Fitting a nanobody to DNA polymerase III subunit chi

The site on DNA polymerase III subunit chi from a Xanthomonadales bacterium poses a problem of mixed chemistry. Aromatic rings and prolines, which offer nonpolar surface, lie among acidic side chains and backbone groups that need polar partners. A nanobody must cover the first kind of surface without leaving the second unsatisfied. All structures and binding effects described here are predicted by computation, and none is measured in a laboratory.

Target: MQVRFYQPETRFADDPQACLLGLVSQCYERGERVAWLVDDSATAALVDRRLWETPADSFIPHQIAGQDDDQACPVLILPSPHAPGARPVVINQRSAAVTTAAERVLELIPGDPSGQQQARQRWRAYQASGIKPELVRL

Starting nanobody: QVQLVEYGGGSVQAGGYLRLSCVASGSITKIYGMGWYRQAPGKERELVASITSDGTTNYADSVKGRFTISRDNAKNTVYLQMNSLKPEDTAVYYCAAIIRNRGLYKYWGQGTQVTVSS

Predicted complex (target, then binder):
């Protein structure tokens, strides 16, 4: 399992999530199925809306988990406690590190101090499980 | 089977206008959004404008204030009004739609040429 922590540059300081939207768009264009993990339904709704509203990196088939055809959808938004299933790419916006088998895990280092501390905790959790996370600047 | 067909492409002088339309037909449970992409020679395809089923619109920065997306839900049709056209707007314009039909998929039209001359 490859884990990458994306450090947004100052141009994303006001909107770190835009970084993730660009990564999802790239995954979709490659035909890679994505599980987008979030902690709650409110965050799921915000992600769902952003995927419609961001023109450069939007207009991608996506849905929030809970429909009969979830497994066919290229980008599935999963509030806790939904599991990512067998999807090769996992975007992690949950407080906990990803423990399921995935090919790639995409982590965001957010702009706020509390979110940064939570990201450091996930980084340490990956290390404790024998994974060497990578830092990627955007 | 779902099909998207574009209409309204053509040639126009700079400063002119065109109106594109795109009709979705076939086995459609729900249209979640419709939009327009364009692709100029040697460039990647880019999203120009989109409109969701609840009427939320988005525009690329390069077309804001000049282009207007709208829809007619009864006819499964999306429109792109293109005003103040520039040579940089020259491209093939593609309709796209996100439609539920035994799954949620993105569908594409065949494209229509828009040419803006100086």
């Amino acid at each position: 399992m490859q884990v990458r922590f994306y450090q947004p540059e100052t141009r994303f300081a006001d909107d770190p999530q835009a970084c993730l939207l660009g990564l999802v768009s790239q995954c979709y264009e490659r035909g890679e199925r994505v599980a987008w993990l979030v902690d709650d339904s409110a965050t799921a709704a915000l992600v769902d809306r952003r995927l419609w509203e961001t023109p450069a990196d939007s207009f991608i088939p996506h849905q929030i988990a809970g429909q009969d055809d979830d497994q066919a959808c290229p980008v599935l938004i999963l509030p806790s406690p939904h599991a990512p299933g067998a999807r090769p790419v996992v975007i992690n916006q949950r407080s906990a590190a990803v423990t399921t088998a995935a090919e790639r895990v995409l982590e965001l280092i957010p702009g706020d101090p509390s979110g940064q501390q939570q990201a450091r905790q996930r980084w340490r959790a990956y290390q404790a499980s024998g994974i060497k996370p990578e830092l990627v600047r955007l | 089977q779902v099909q998207l067909v574009e209409y309204g492409g053509g040639s126009v002088q700079a400063g002119g206008y065109l109106r594109l339309s795109c009709v979705a037909s076939g086995s459609i449970t729900k249209i979640y959004g419709m939009g327009w992409y364009r692709q100029a020679p040697g460039k990647e395809r880019e999203l120009v404008a989109s409109i969701t089923s609840d009427g939320t619109t988005n525009y690329a920065d390069s077309v804001k204030g000049r282009f207007t997306i709208s829809r007619d839900n009864a006819k499964n049709t999306v429109y792109l009004q293109m005003n103040s056209l520039k040579p940089e707007d020259t491209a093939v314009y593609y309709c796209a739609a996100i439609i539920r039909n035994r799954g949620l998929y993105k569908y594409w039209g065949q494209g229509t040429q828009v040419t803006v001359s100086s």

Numbering runs sequentially along each chain and follows no antibody scheme. Edits are always to the nanobody, and each mutant is compared with the parent sequence, the best design up to that point.

Mutant 1. With G to S at position 33 and A to T at position 96, the nanobody is expected to be a much weaker binder. In the parent sequence, G33 of CDR1 grazes the target's W52 and F59, while A96 of CDR3 rests against F59. The mutant yields no reliable bound structure. Both edits add bulk and a hydroxyl beside aromatic rings, so crowding is plausible, though their effects cannot be separated.

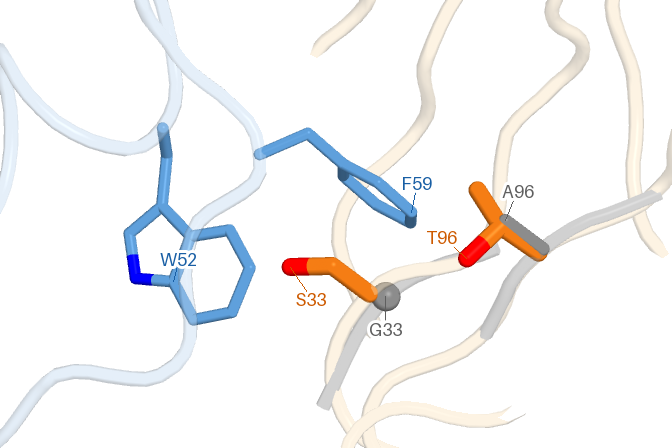
G to S at 33 and A to T at 96, overlaid on the parent's pose near target W52 and F59, with old side chains gray, new ones orange and target residues blue. Each close-up shows one of several predicted models, with close polar atoms joined by dashes; some don't hold up in repeat predictions, and the text doesn't count them.

Mutant 2. Three CDR3 edits, I to V at position 98, L to I at position 104 and K to R at position 106, give what is expected to be a stronger binder. The nanobody shifts on the site. V98 retains the target's W52, F59 and P61 but loses I60, and residue 104 moves from target P61 and H62 to A72, C73 and P74. R106 lies along target Y28, F59 and P61, as lysine did, and adds a salt bridge to E29 and hydrogen bonds involving the backbone at Y28 and D57. Arginine's flat, multi-donor tip suits such surroundings, but the credit is shared. All three edits carry forward.

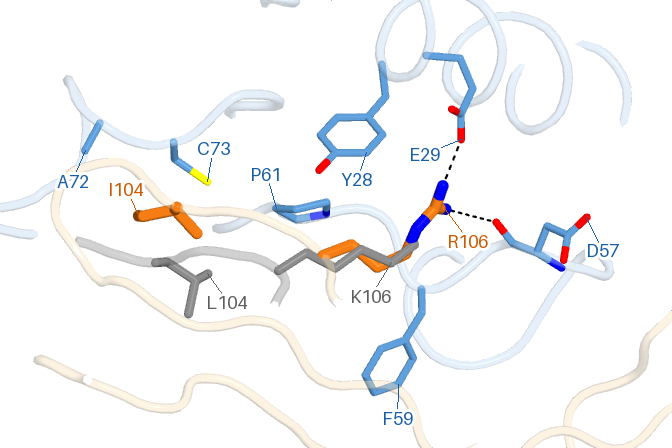
K to R at 106 and L to I at 104, with target Y28, E29, D57, F59, P61, A72 and C73.

Mutant 3. A stronger binder is expected from Y to K at position 105. Both residues only skim the target's Y28 and P61, and the one new contact, framework Y37 against target A56, lies elsewhere. Positive charge may suit this acidic site, but the contacts do not explain the gain. K105 joins the parent sequence.

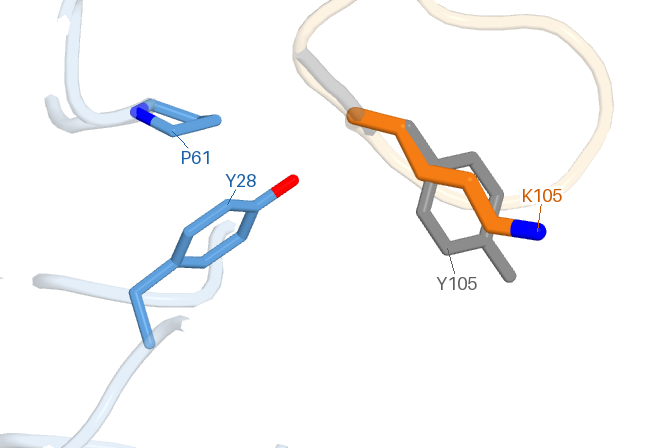
Y to K at 105, beside target Y28 and P61.

Mutant 4. Changing G to I at position 33 is expected to make a much weaker binder. Isoleucine presses on the target's W52 and F59, which glycine hardly reaches, while the nanobody's T52 loses W52 and its Y37 loses target A56. Glycine probably leaves the room these rings need, so filling it disturbs the wider fit.

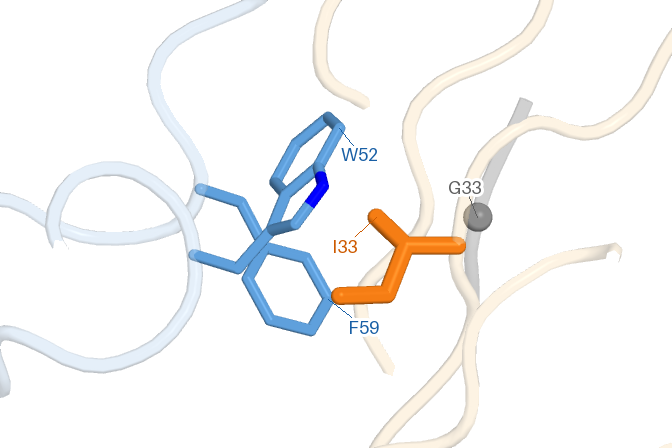
G to I at 33, beside target W52 and F59.

Mutant 5. The pair Y to V at position 32 and G to S at position 33 is also expected to be a much weaker binder. The parent's Y32 touches target W52 and hydrogen-bonds to D69. Valine cannot make that bond, and serine may crowd position 33. No dependable complex emerges to tell these explanations apart.

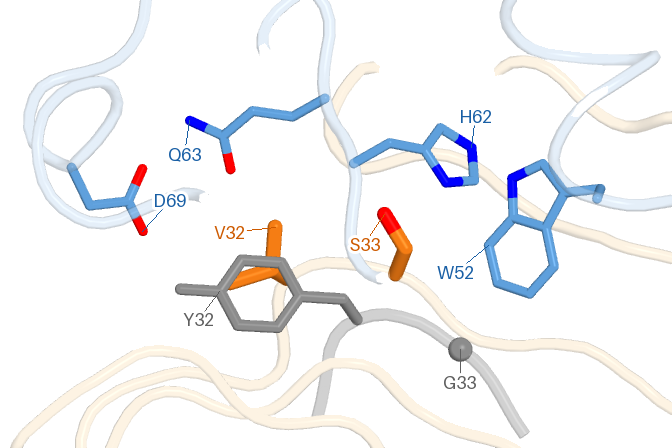
Y to V at 32 and G to S at 33, with target W52, H62, Q63 and D69.

Mutant 6. Reverting I to L at position 104 leaves what is expected to be a much weaker binder. Leucine keeps a backbone hydrogen bond with target A72 but lies against P61 instead of the A72, C73 and P74 patch. The nanobody's Y32 also loses its bond to target D69. Since the two side chains are isomers, the likely cause is shape, with isoleucine branching closer to the backbone.

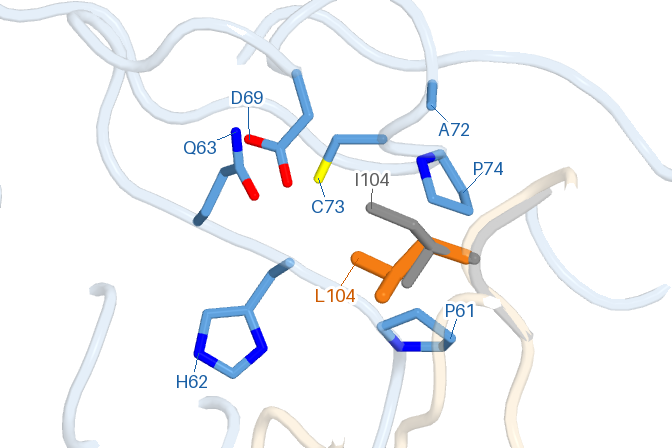
I to L at 104, with target P61, H62, Q63, D69, A72, C73 and P74.

Mutant 7. T to K at position 52, together with I to L at position 104, is expected to give a much weaker binder. In CDR2, K52 keeps threonine's contact with target W52 and adds a salt bridge to D48. L104 reaches target C73 and P74 but trades A72 for P61. The leucine alone could account for the loss, and the new ion pair does not rescue it.

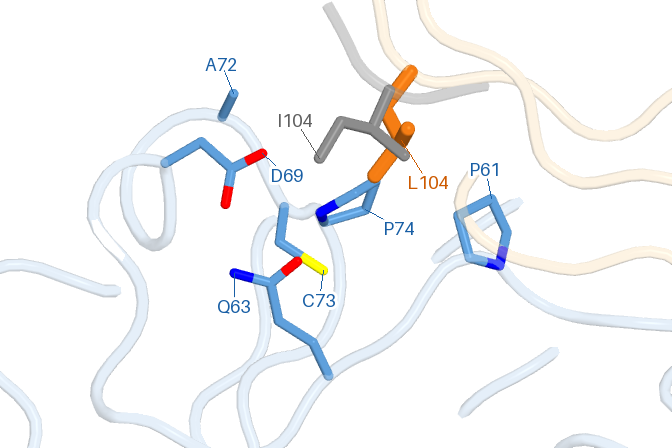
I to L at 104, with target P61, Q63, D69, A72, C73 and P74.

Mutant 8. A much weaker binder is expected from Y to N at position 32, N to Q at position 58 and R to G at position 106. N32 hydrogen-bonds to target Q63 and D69 but leaves W52, and Q58 moves from target E53 to R49. G106 gives up arginine's nonpolar contacts and its salt bridge to target E29. That loss is the most conspicuous, although no mutant tests it alone.

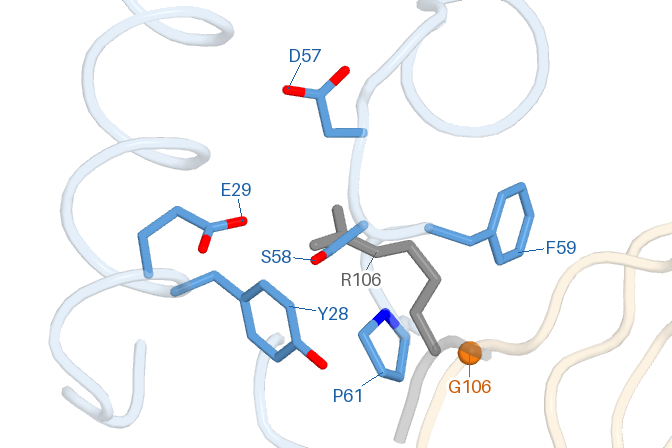
R to G at 106, with target Y28, E29, D57, S58, F59 and P61.

Mutant 9. With Y to D at position 32 and I to N at position 104, a weaker binder is expected. D32 still touches target W52 but loses the bond to D69, whose charge it now shares. N104 hydrogen-bonds to target Q63 and keeps only C73 of isoleucine's patch. The new bond apparently does not repay these combined losses.

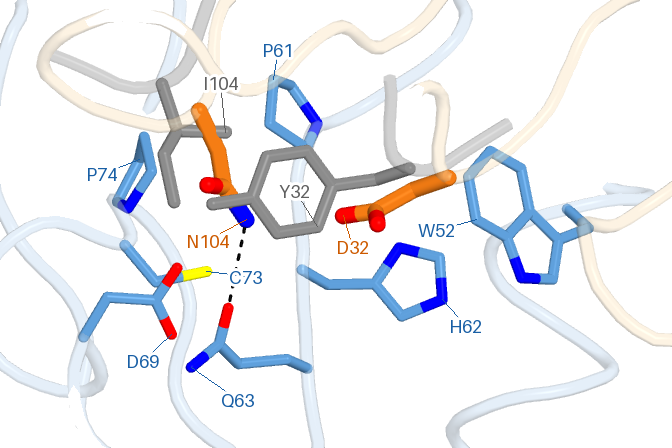
I to N at 104 and Y to D at 32, with target W52, P61, H62, Q63, D69, C73 and P74.

Mutant 10. The edits T to M at position 52 and A to I at position 97 are expected to produce a much weaker binder. M52 adds target F59 to threonine's contact with W52, while residue 97 remains marginal to F59. Extra bulk may strain the fit or the nanobody's own fold, but the contacts give no clear cause.

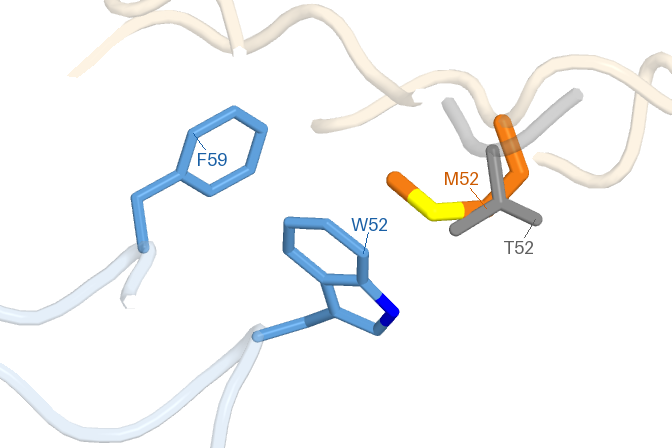
T to M at 52, beside target W52 and F59.

Mutant 11. R to K at position 100 is expected to be about as strong a binder as the parent sequence. Arginine by now only brushes target D69 and A72, and lysine brushes D69. Conserving charge at so peripheral a position plausibly changes little. R100 stays.

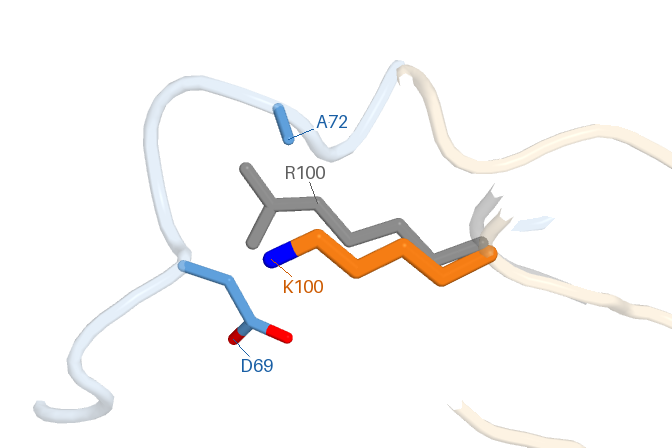
R to K at 100, near target D69 and A72.

Mutant 12. Combining Y to S at position 32, G to L at position 33 and R to F at position 106 is expected to yield a much weaker binder. No trustworthy bound arrangement is found. The edits remove the groups that bond to target D69 and E29 and add bulk beside W52 and F59, and any of these changes could be responsible.

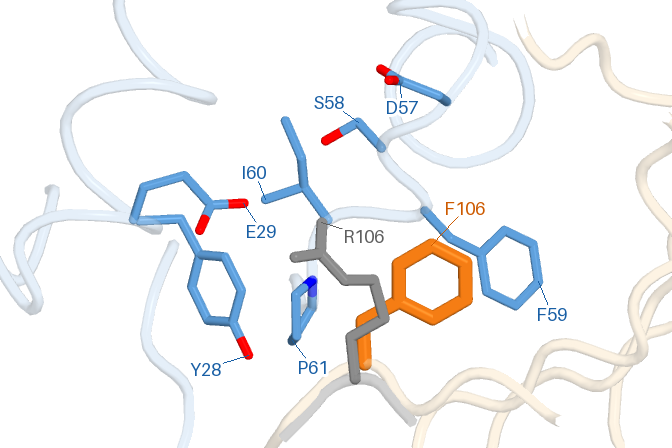
R to F at 106, overlaid on the parent's pose, with target Y28, E29, D57, S58, F59, I60 and P61.

Mutant 13. G to A at position 33 with I to L at position 104 is expected to be a much weaker binder. A33 meets target W52 and F59, L104 withdraws to P61 and H62, and the nanobody's R106 loses its backbone bond with target Y28. Because leucine is unfavorable alone, the cost of the added methyl group remains unknown.

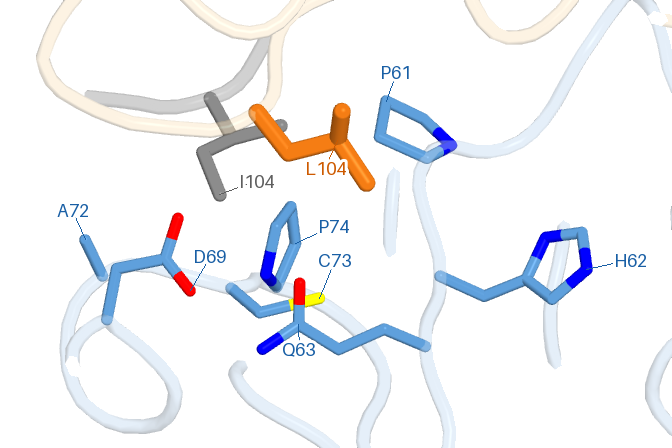
I to L at 104, with target P61, H62, Q63, D69, A72, C73 and P74.

Mutant 14. The single edit G to L at position 35 is expected to give a much weaker binder. The parent's glycine lies just within reach of target F59, and with leucine no credible complex is obtained. The side chain probably occupies space that the ring requires.

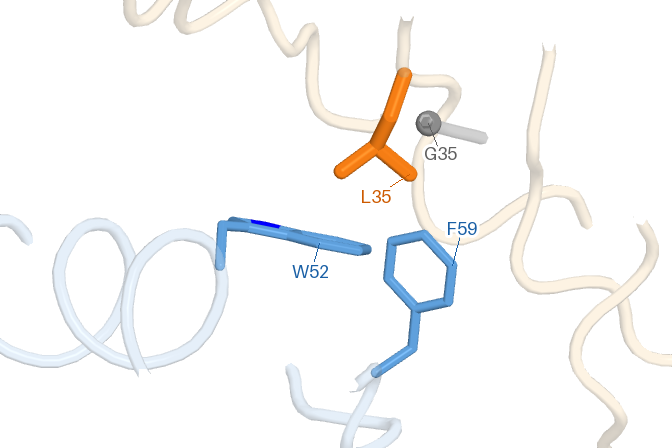
G to L at 35, near target W52 and F59.

Mutant 15. From M to Y at position 34 and N to H at position 58, a stronger binder is expected. Residue 34 stays at the fringe of target F59, and H58 lies against target E53, as asparagine did. Histidine may cover that glutamate better, or tyrosine may steady CDR1, but the contacts settle neither idea. Both edits enter the parent sequence.

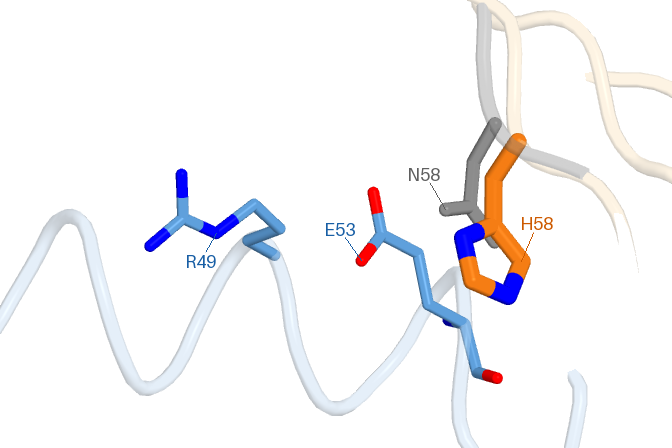
N to H at 58, with target R49 and E53.

Mutant 16. S to A at position 50 and G to A at position 103 are expected to make a weaker binder. Before and after, residue 50 hardly touches target W52 and F59, and residue 103 hardly touches A72. The nanobody's H58 gains a hydrogen bond to target E53, while its Y32 loses W52. Reduced flexibility in CDR3 is a possible but untested cause.

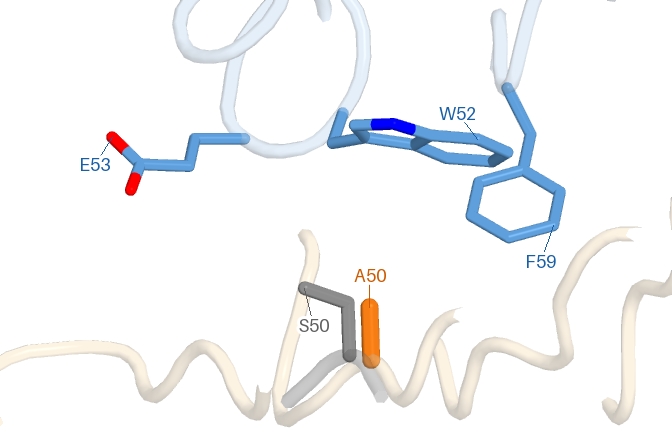
S to A at 50, with target W52, E53 and F59.

The best design is mutant 15, which carries Y34, H58, V98, I104, K105 and R106. It has a confidently modelled interface and is expected to be a much stronger binder than the starting nanobody.

Final nanobody: QVQLVEYGGGSVQAGGYLRLSCVASGSITKIYGYGWYRQAPGKERELVASITSDGTTHYADSVKGRFTISRDNAKNTVYLQMNSLKPEDTAVYYCAAVIRNRGIKRYWGQGTQVTVSS

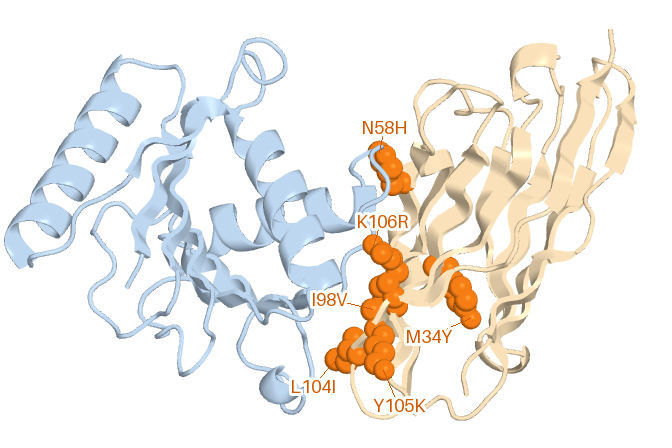
The final complex, with the target pale blue, the nanobody pale orange and side chains that differ from the start as orange spheres.

The predictions favor a nanobody that leaves room for the target's W52 and F59, with glycine at positions 33 and 35. Around these rings, its small A96, V98 and T52 supply close contact, and its Y37 touches F59 and hydrogen-bonds to that residue's backbone. Position 104 calls for isoleucine against target A72, C73 and P74.

At the polar margins, the favored design uses a tyrosine at 32 to span target W52 and D69, and an arginine at 106 to cover Y28, F59 and P61 while pairing with E29. Its L47 and H58 lie against target E53. Lysine is preferred to tyrosine at 105, and either basic residue serves at 100. The edits to avoid are bulk at 33 or 35, leucine at 104 and, less certainly, removal of Y32 or R106. An added contact is no guarantee of better predicted binding when it disturbs the fit around it.